Mutations in a nanobody directed at a Bacteroidota T9SS sorting-domain protein

The target was a T9SS type A sorting domain-containing protein from Bacteroidota, possibly a single domain of it.

Target sequence: MSDPTTVTQTGIKDDNVAASSVIDEEVSFEIAAYPNPVDGILNVSVRGIEEVDAALYIMDLSGKLISIQEMKTTAVTVDMSSYASGTYMIRYKDVQGRTGSLKITRK

Starting nanobody, numbered sequentially along the chain: EVQLVESGGGLVQPGGSLRLSCAASGGTSRTSAMGWFRQAPGKEREFVAAIGWLGGLTAYADSVKGRFTISADNSKNTAYLQMNSLKPEDTAVYYCAKLENGNYRDWGQGTLVTVSS

The predicted pose of the binder on its target:
Amino acid sequence: MSDPTTVTQTGIKDDNVAASSVIDEEVSFEIAAYPNPVDGILNVSVRGIEEVDAALYIMDLSGKLISIQEMKTTAVTVDMSSYASGTYMIRYKDVQGRTGSLKITRK
Amino acid sequence: EVQLVESGGGLVQPGGSLRLSCAASGGTSRTSAMGWFRQAPGKEREFVAAIGWLGGLTAYADSVKGRFTISADNSKNTAYLQMNSLKPEDTAVYYCAKLENGNYRDWGQGTLVTVSS
Repeated sequence: MSDPTTVTQTGIKDDNVAASSVIDEEVSFEIAAYPNPVDGILNVSVRGIEEVDAALYIMDLSGKLISIQEMKTTAVTVDMSSYASGTYMIRYKDVQGRTGSLKITRK
Repeated sequence: EVQLVESGGGLVQPGGSLRLSCAASGGTSRTSAMGWFRQAPGKEREFVAAIGWLGGLTAYADSVKGRFTISADNSKNTAYLQMNSLKPEDTAVYYCAKLENGNYRDWGQGTLVTVSS
């Protein structure tokens, strides 16, 4: 009458793990920087991520890598006061592989 | 205090391939990078490629995108530049340089790459 080896347990297997993974895939994040144009200190911030562990790569228009800066919080500053006037690309990449890019004008 | 040694240059026919190596000695910070520059006779030194230690992101000059690949072996403090589909205009002395604190301060002596039929 019964199932002596019933292993039907709720919420243990695919339910908890698969649902969490799918939800994370749909969450977007935003990276922003200001002021733009900038003549001194650039503020860089990230939204939609609770724990930030990332690198900011700063490149000029020729594609030349100018600087690398660690980002361990949702907001950091980049000192661009010594940068020549022009357009720069800032690339964000965190340890989870999320990426983003911003164009910044140094006036 | 930092020494950079390039190797792998040589003569190759158009369409051929070469792999350059740059071995670094001395300390390195997480926010440093290794780059390659080149200088043809009568021209200014120009950026070719770079790879950062932190995050491993790569940067390339437009003239080499899709043909050159930069990589690194952190355990050996060595960066590599794989150069494919070489053209006569790639002929130059190739210099390895280390980016530290926003400056390419340390430079190797260069290795000659000649692409000619």

All structures and binding effects described here were computed, and none is an experimental measurement.

Making A33I/T58S in the starting nanobody, the initial template, sharply reduced predicted binding. Ile33 reached the target's Tyr57, Leu65 and Ile68, more than alanine had, but Ser58 lost the backbone hydrogen bond that threonine made with target Arg91. Binder Gly52 and Gly56 also lost their bonds to Tyr57, so the added bulk may have displaced the CDR2 loop.

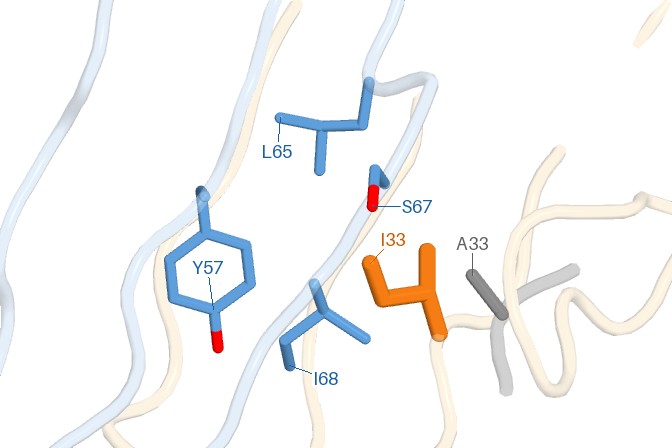
A33I beside target Tyr57, Leu65 and Ile68, with the old side chain gray, the new one orange and target residues blue. The close-ups each come from a single predicted structure, whose polar contacts are dashed; a bond that most other predictions lack is treated as absent in the text.

With L54M/L99I/G102Q, the binder was predicted to rank below the template. Leu54 had rested against the target's Ala55, Ile68 and Glu70, and Leu99 against its Leu65 and Ile66. The mutant docked differently, with Met54 at target Arg47, Ile99 at Ala32 and Tyr34, and Gln102 at Asn36 and Lys103. Even conservative hydrophobic exchanges could thus accompany a change of site.

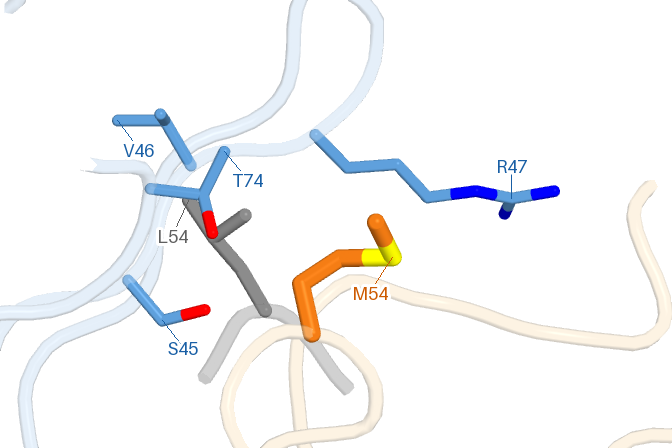
L54M near target Ser45, Val46 and Arg47, with the template laid onto the new pose.

The R30G/L99R mutant was modelled as binding far more loosely, and no reliable complex emerged. It gave up the salt bridge from binder Arg30 to target Glu70 and placed a charge where Leu99 had met the target's nonpolar Leu65 and Ile66. Either could have been costly.

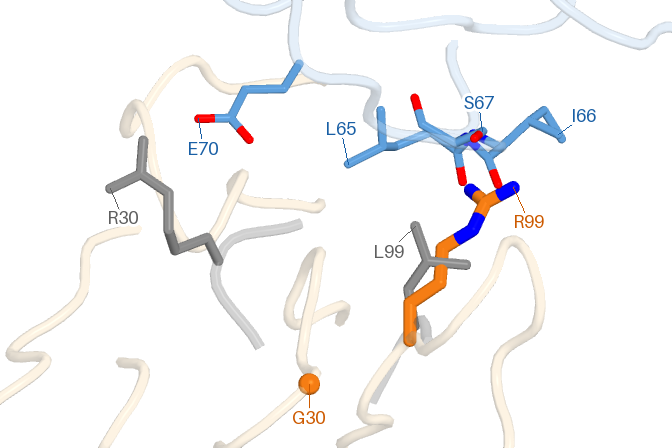
R30G/L99R laid onto the template's pose, with target Leu65, Ile66, Ser67 and Glu70.

In the model, L57I/L99Y/G102N left the binder much worse at binding. Ile57 kept leucine's packing against the target's Tyr57, Arg91 and Lys93 and added Met59, but lost the backbone bond to Tyr57. Tyr99 hydrogen-bonded to the backbone of target Ile66 and Ser67, and Asn102 bonded to Ser67, although Tyr99 left Leu65 uncovered. The new polar contacts apparently did not compensate.

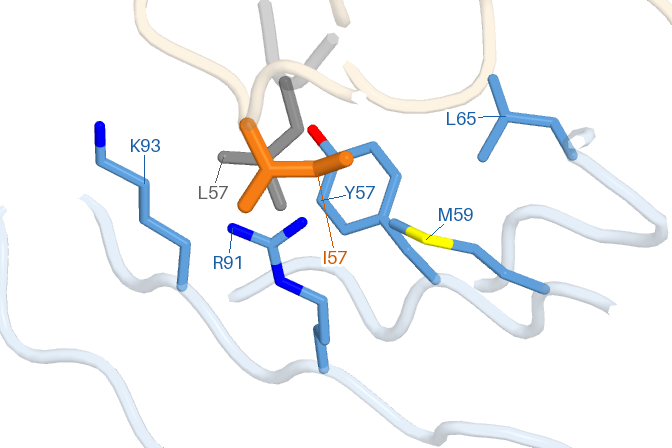
L57I among target Tyr57, Met59, Arg91 and Lys93.

The affinity of L99F/G102N was estimated to be higher than the template's. Phe99 retained the target's Leu65 and Ile66 and extended across Ser67 and Ile68. Asn102, replacing a glycine that scarcely reached the target, lay against Ser67 and bonded to the Ile68 backbone. A ring without tyrosine's hydroxyl may have suited this largely nonpolar stretch, though the preceding mutant also differed at position 57. This mutant became the template.

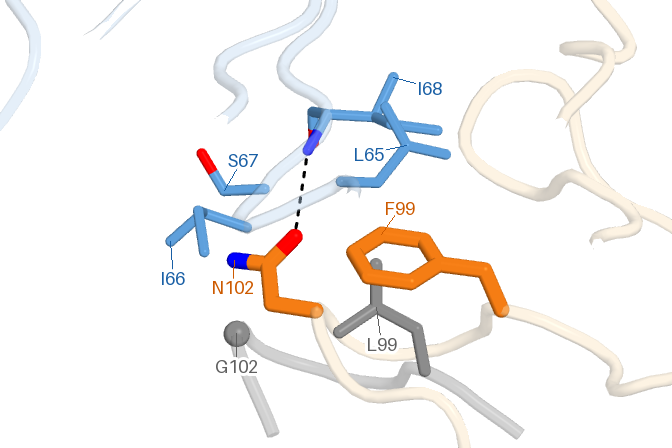
L99F/G102N along target Leu65, Ile66, Ser67 and Ile68.

Adding L57I/A59V raised predicted binding, and both mutations were carried forward. Ile57 still met the target's Tyr57, Arg91 and Lys93, and Val59, like alanine, met Met59 and Gly63. Elsewhere, binder Arg30 gained contact with target Ala54 as Leu54 lost it. Branched side chains may have filled the space more snugly, but the contacts did not clearly explain the gain.

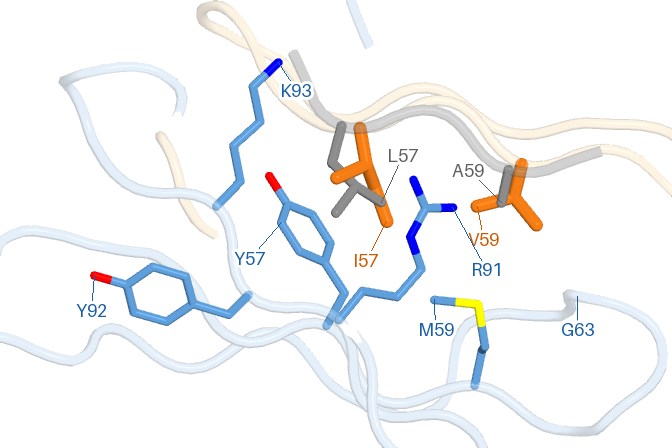
L57I/A59V with target Tyr57, Met59, Gly63, Arg91 and Lys93.

With G52V/G55D, the binder likely ranked below the template. Val52 reached the target's Tyr57 and Ile68, and Asp55 added a hydrogen bond to Tyr57 while keeping glycine's backbone bond to Lys93. Binder Phe47 and Val59, however, drew away from target Ser62 and Gly63. The loop may have needed the flexibility or small size of a glycine.

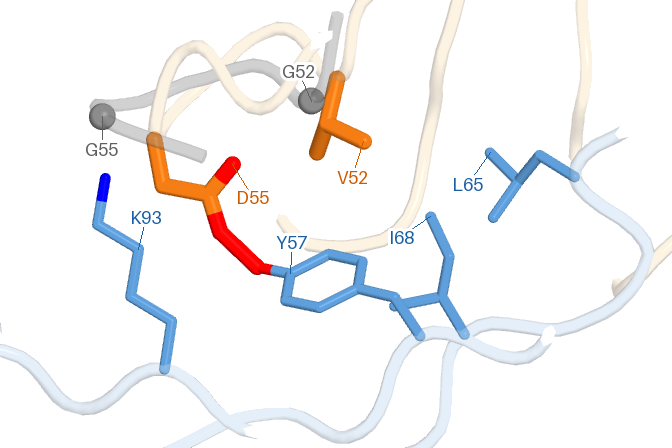
G52V/G55D beside target Tyr57, Leu65, Ile68 and Lys93.

G55Y/Y104S was predicted to bind much more loosely, with no dependable binding geometry. Binder Tyr104 had covered the target's Lys64 and Leu65, which serine was probably too short to do. A rigid ring replacing Gly55, whose backbone had bonded to target Lys93, might also have crowded the loop.

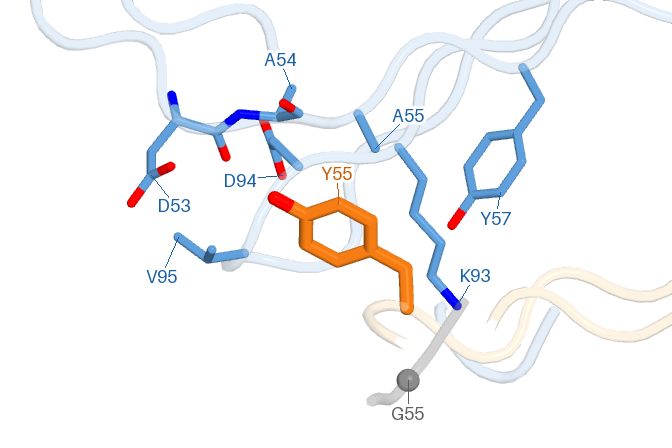
G55Y laid onto the template's pose, near target Ala55, Tyr57, Lys93, Asp94 and Val95.

In the model, G56S/I57V appeared to weaken binding greatly. Ser56 found no lasting partner where glycine had grazed the target. Val57, one carbon shorter than isoleucine, kept the target's Tyr57 and Lys93 but no longer reached Arg91. Binder Leu54 displaced Arg30 as the partner of target Ala54, and these modest shifts did not account for so large a drop.

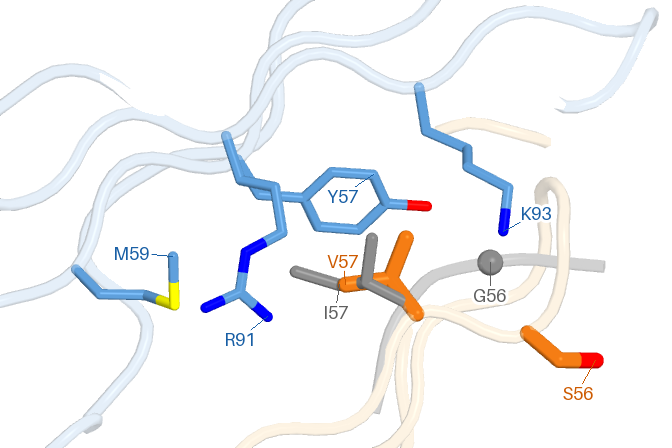
G56S/I57V with target Tyr57, Met59, Arg91 and Lys93.

The affinity of R30W/V59Q/N102T was estimated to be far below the template's. Trp30 spread over the target's Asp53 to Ala55, Glu70 and Lys72, but could not replace the salt bridge that arginine made with Asp53 in this template. Gln59 left target Met59 for Lys64 and Leu65, and Thr102 lost asparagine's bond to the Ile68 backbone. The pose shifted, and binder Phe37 came off target Lys64.

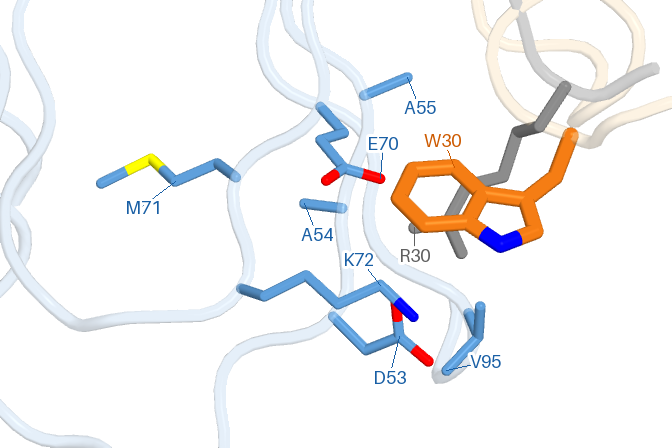
R30W near target Asp53, Ala54, Ala55, Glu70 and Lys72.

Introducing S32G/G55L/G56D increased predicted binding, and this mutant became the template. Leu55 nestled among the target's Ala55, Lys93, Asp94 and Val95, where glycine had offered only a backbone bond. Gly32, like serine, only brushed target Ile68, and Asp56 had no stable partner. Binder Gly52 and Leu54 regained backbone bonds to target Tyr57, while Arg30 returned from Asp53 to Glu70. Leucine's added packing was the most visible explanation, though it was not tested alone.

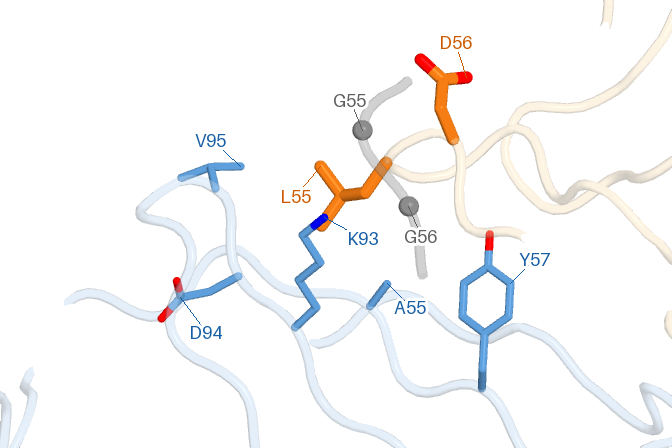
G55L/G56D with target Ala55, Tyr57, Lys93, Asp94 and Val95.

With L55E/Y104H, the binder was predicted to fall far below the template, and could not be placed with confidence. Glu55 put a negative charge where leucine had touched the target's Val95 and acidic Asp94. His104 offered a smaller, more polar ring where tyrosine had lain against target Lys64 and bonded to the Leu65 backbone.

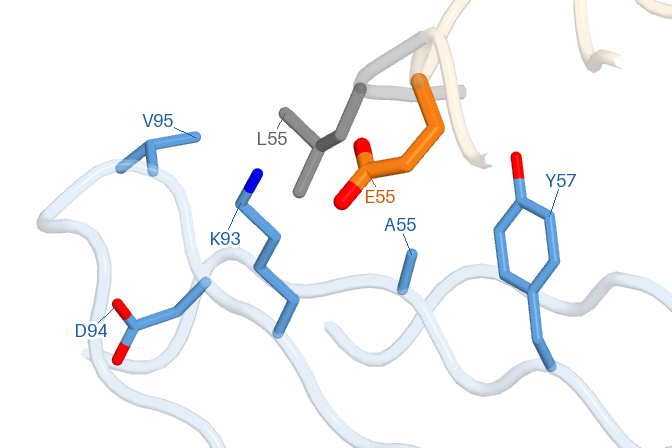
L55E laid onto the template's pose, near target Ala55, Lys93, Asp94 and Val95.

A33S/T58S was modelled as binding far more loosely, again without a trustworthy complex. Ser33 brought a hydroxyl close to the target's nonpolar Leu65 and Ile68, which alanine had only skimmed. Threonine's branching may have helped position the binder backbone for its bond to target Arg91. Both mutants containing T58S fared badly, but both also altered Ala33.

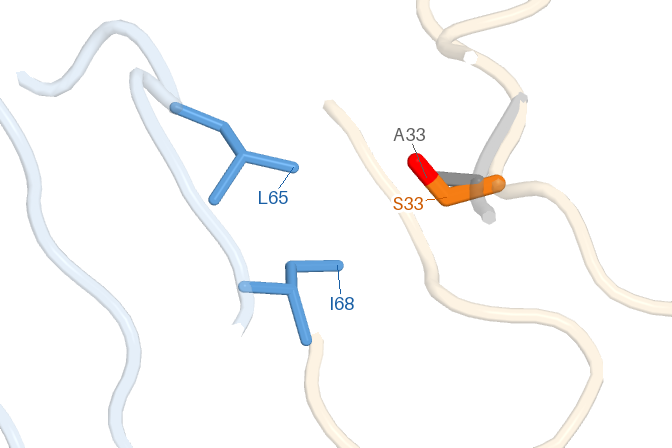
A33S laid onto the template's pose, beside target Leu65 and Ile68.

In the model, A50T/L54F/I57L left the binder much poorer at binding. Thr50 still touched target Leu65, and Leu57 met Tyr57, Lys93 and additionally Arg91. Phe54, however, moved to the target's Ala54 and Val95, abandoning leucine's contacts with Ala55, Ile68 and Glu70 and its backbone bond to Tyr57. The ring was perhaps too large for leucine's niche.

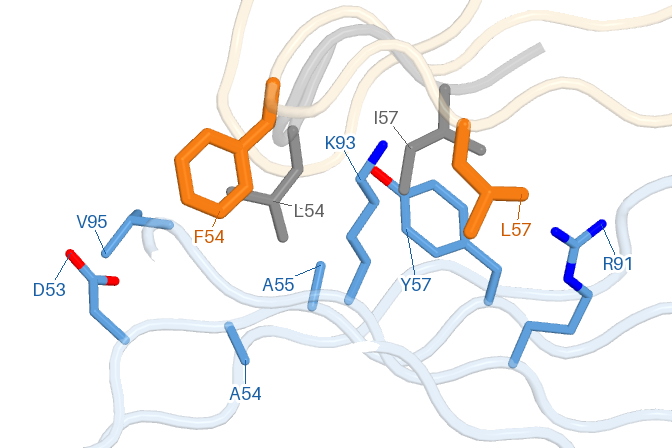
L54F/I57L with target Ala54, Tyr57, Arg91, Lys93 and Val95.

The affinity of R30G/A50K/L54R was estimated to be much lower than the template's, and no convincing pose was found. The salt bridge to target Glu70 was removed, and long cationic side chains replaced the residues facing the target's Leu65 and Ile68. Burying such charges would be expected to be costly.

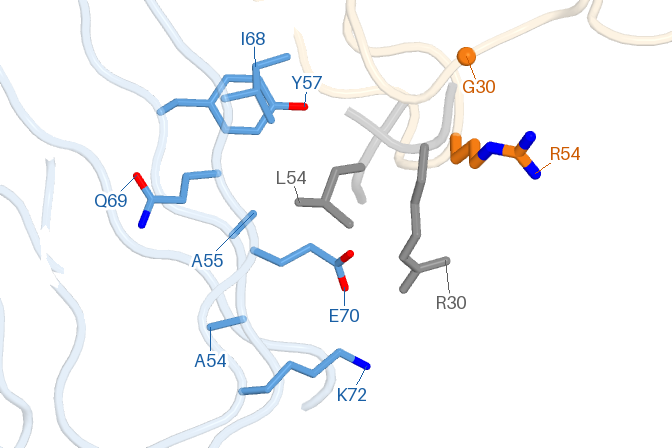
R30G/L54R laid onto the template's pose, near target Ala55, Tyr57, Ile68, Glu70 and Lys72.

Making A50N/L55K/F99N lowered predicted binding steeply and left the docking uncertain. Asn50 and Asn99 put amides where alanine and phenylalanine had covered the target's Leu65 to Ile68, and Lys55 put a positive charge near target Lys93. The loss of nonpolar surface was a plausible common cause.

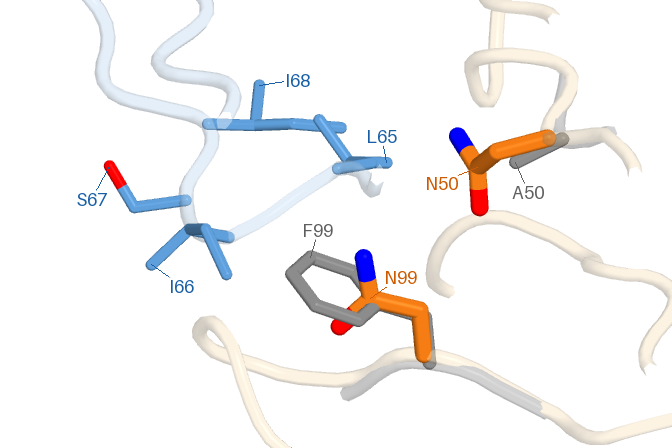
A50N/F99N laid onto the template's pose, along target Leu65, Ile66, Ser67 and Ile68.

The best design was therefore the standing template, S32G/G55L/G56D/L57I/A59V/L99F/G102N, which had a confidently modelled interface and was predicted to bind far better than the starting nanobody.

Its sequence: EVQLVESGGGLVQPGGSLRLSCAASGGTSRTGAMGWFRQAPGKEREFVAAIGWLLDITVYADSVKGRFTISADNSKNTAYLQMNSLKPEDTAVYYCAKFENNNYRDWGQGTLVTVSS

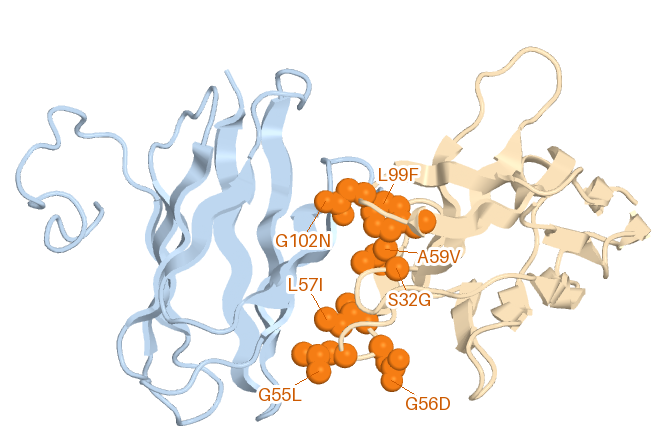
The whole final complex, with the target pale blue, the binder pale orange and side chains that differ from the start as orange spheres.

The predictions favored nonpolar cover for two neighboring parts of the target. Along its Gly63 to Ile68 stretch, they favored the binder's aromatic Phe37, Phe47, Phe99 and Tyr104, a small Ala50, and Asn102 to bond with the backbone. Over the target's Ala55, Tyr57, Met59 and Arg91 to Val95, they favored aliphatic Leu54, Leu55, Ile57 and Val59, with Gly52, Leu54 and Thr58 supplying backbone hydrogen bonds. At the rim, binder Arg30 paired with an acidic residue, Glu70 or Asp53.

The predictions disfavored mutants with charged or polar residues at binder positions 50, 54, 55 and 99, larger rings at 54 or 55, smaller residues at 58 or 104, or replacements for Arg30 or Ala33. Extra contacts alone did not ensure a better predicted binder. Because every mutant combined mutations, these preferences remained inferences about individual positions.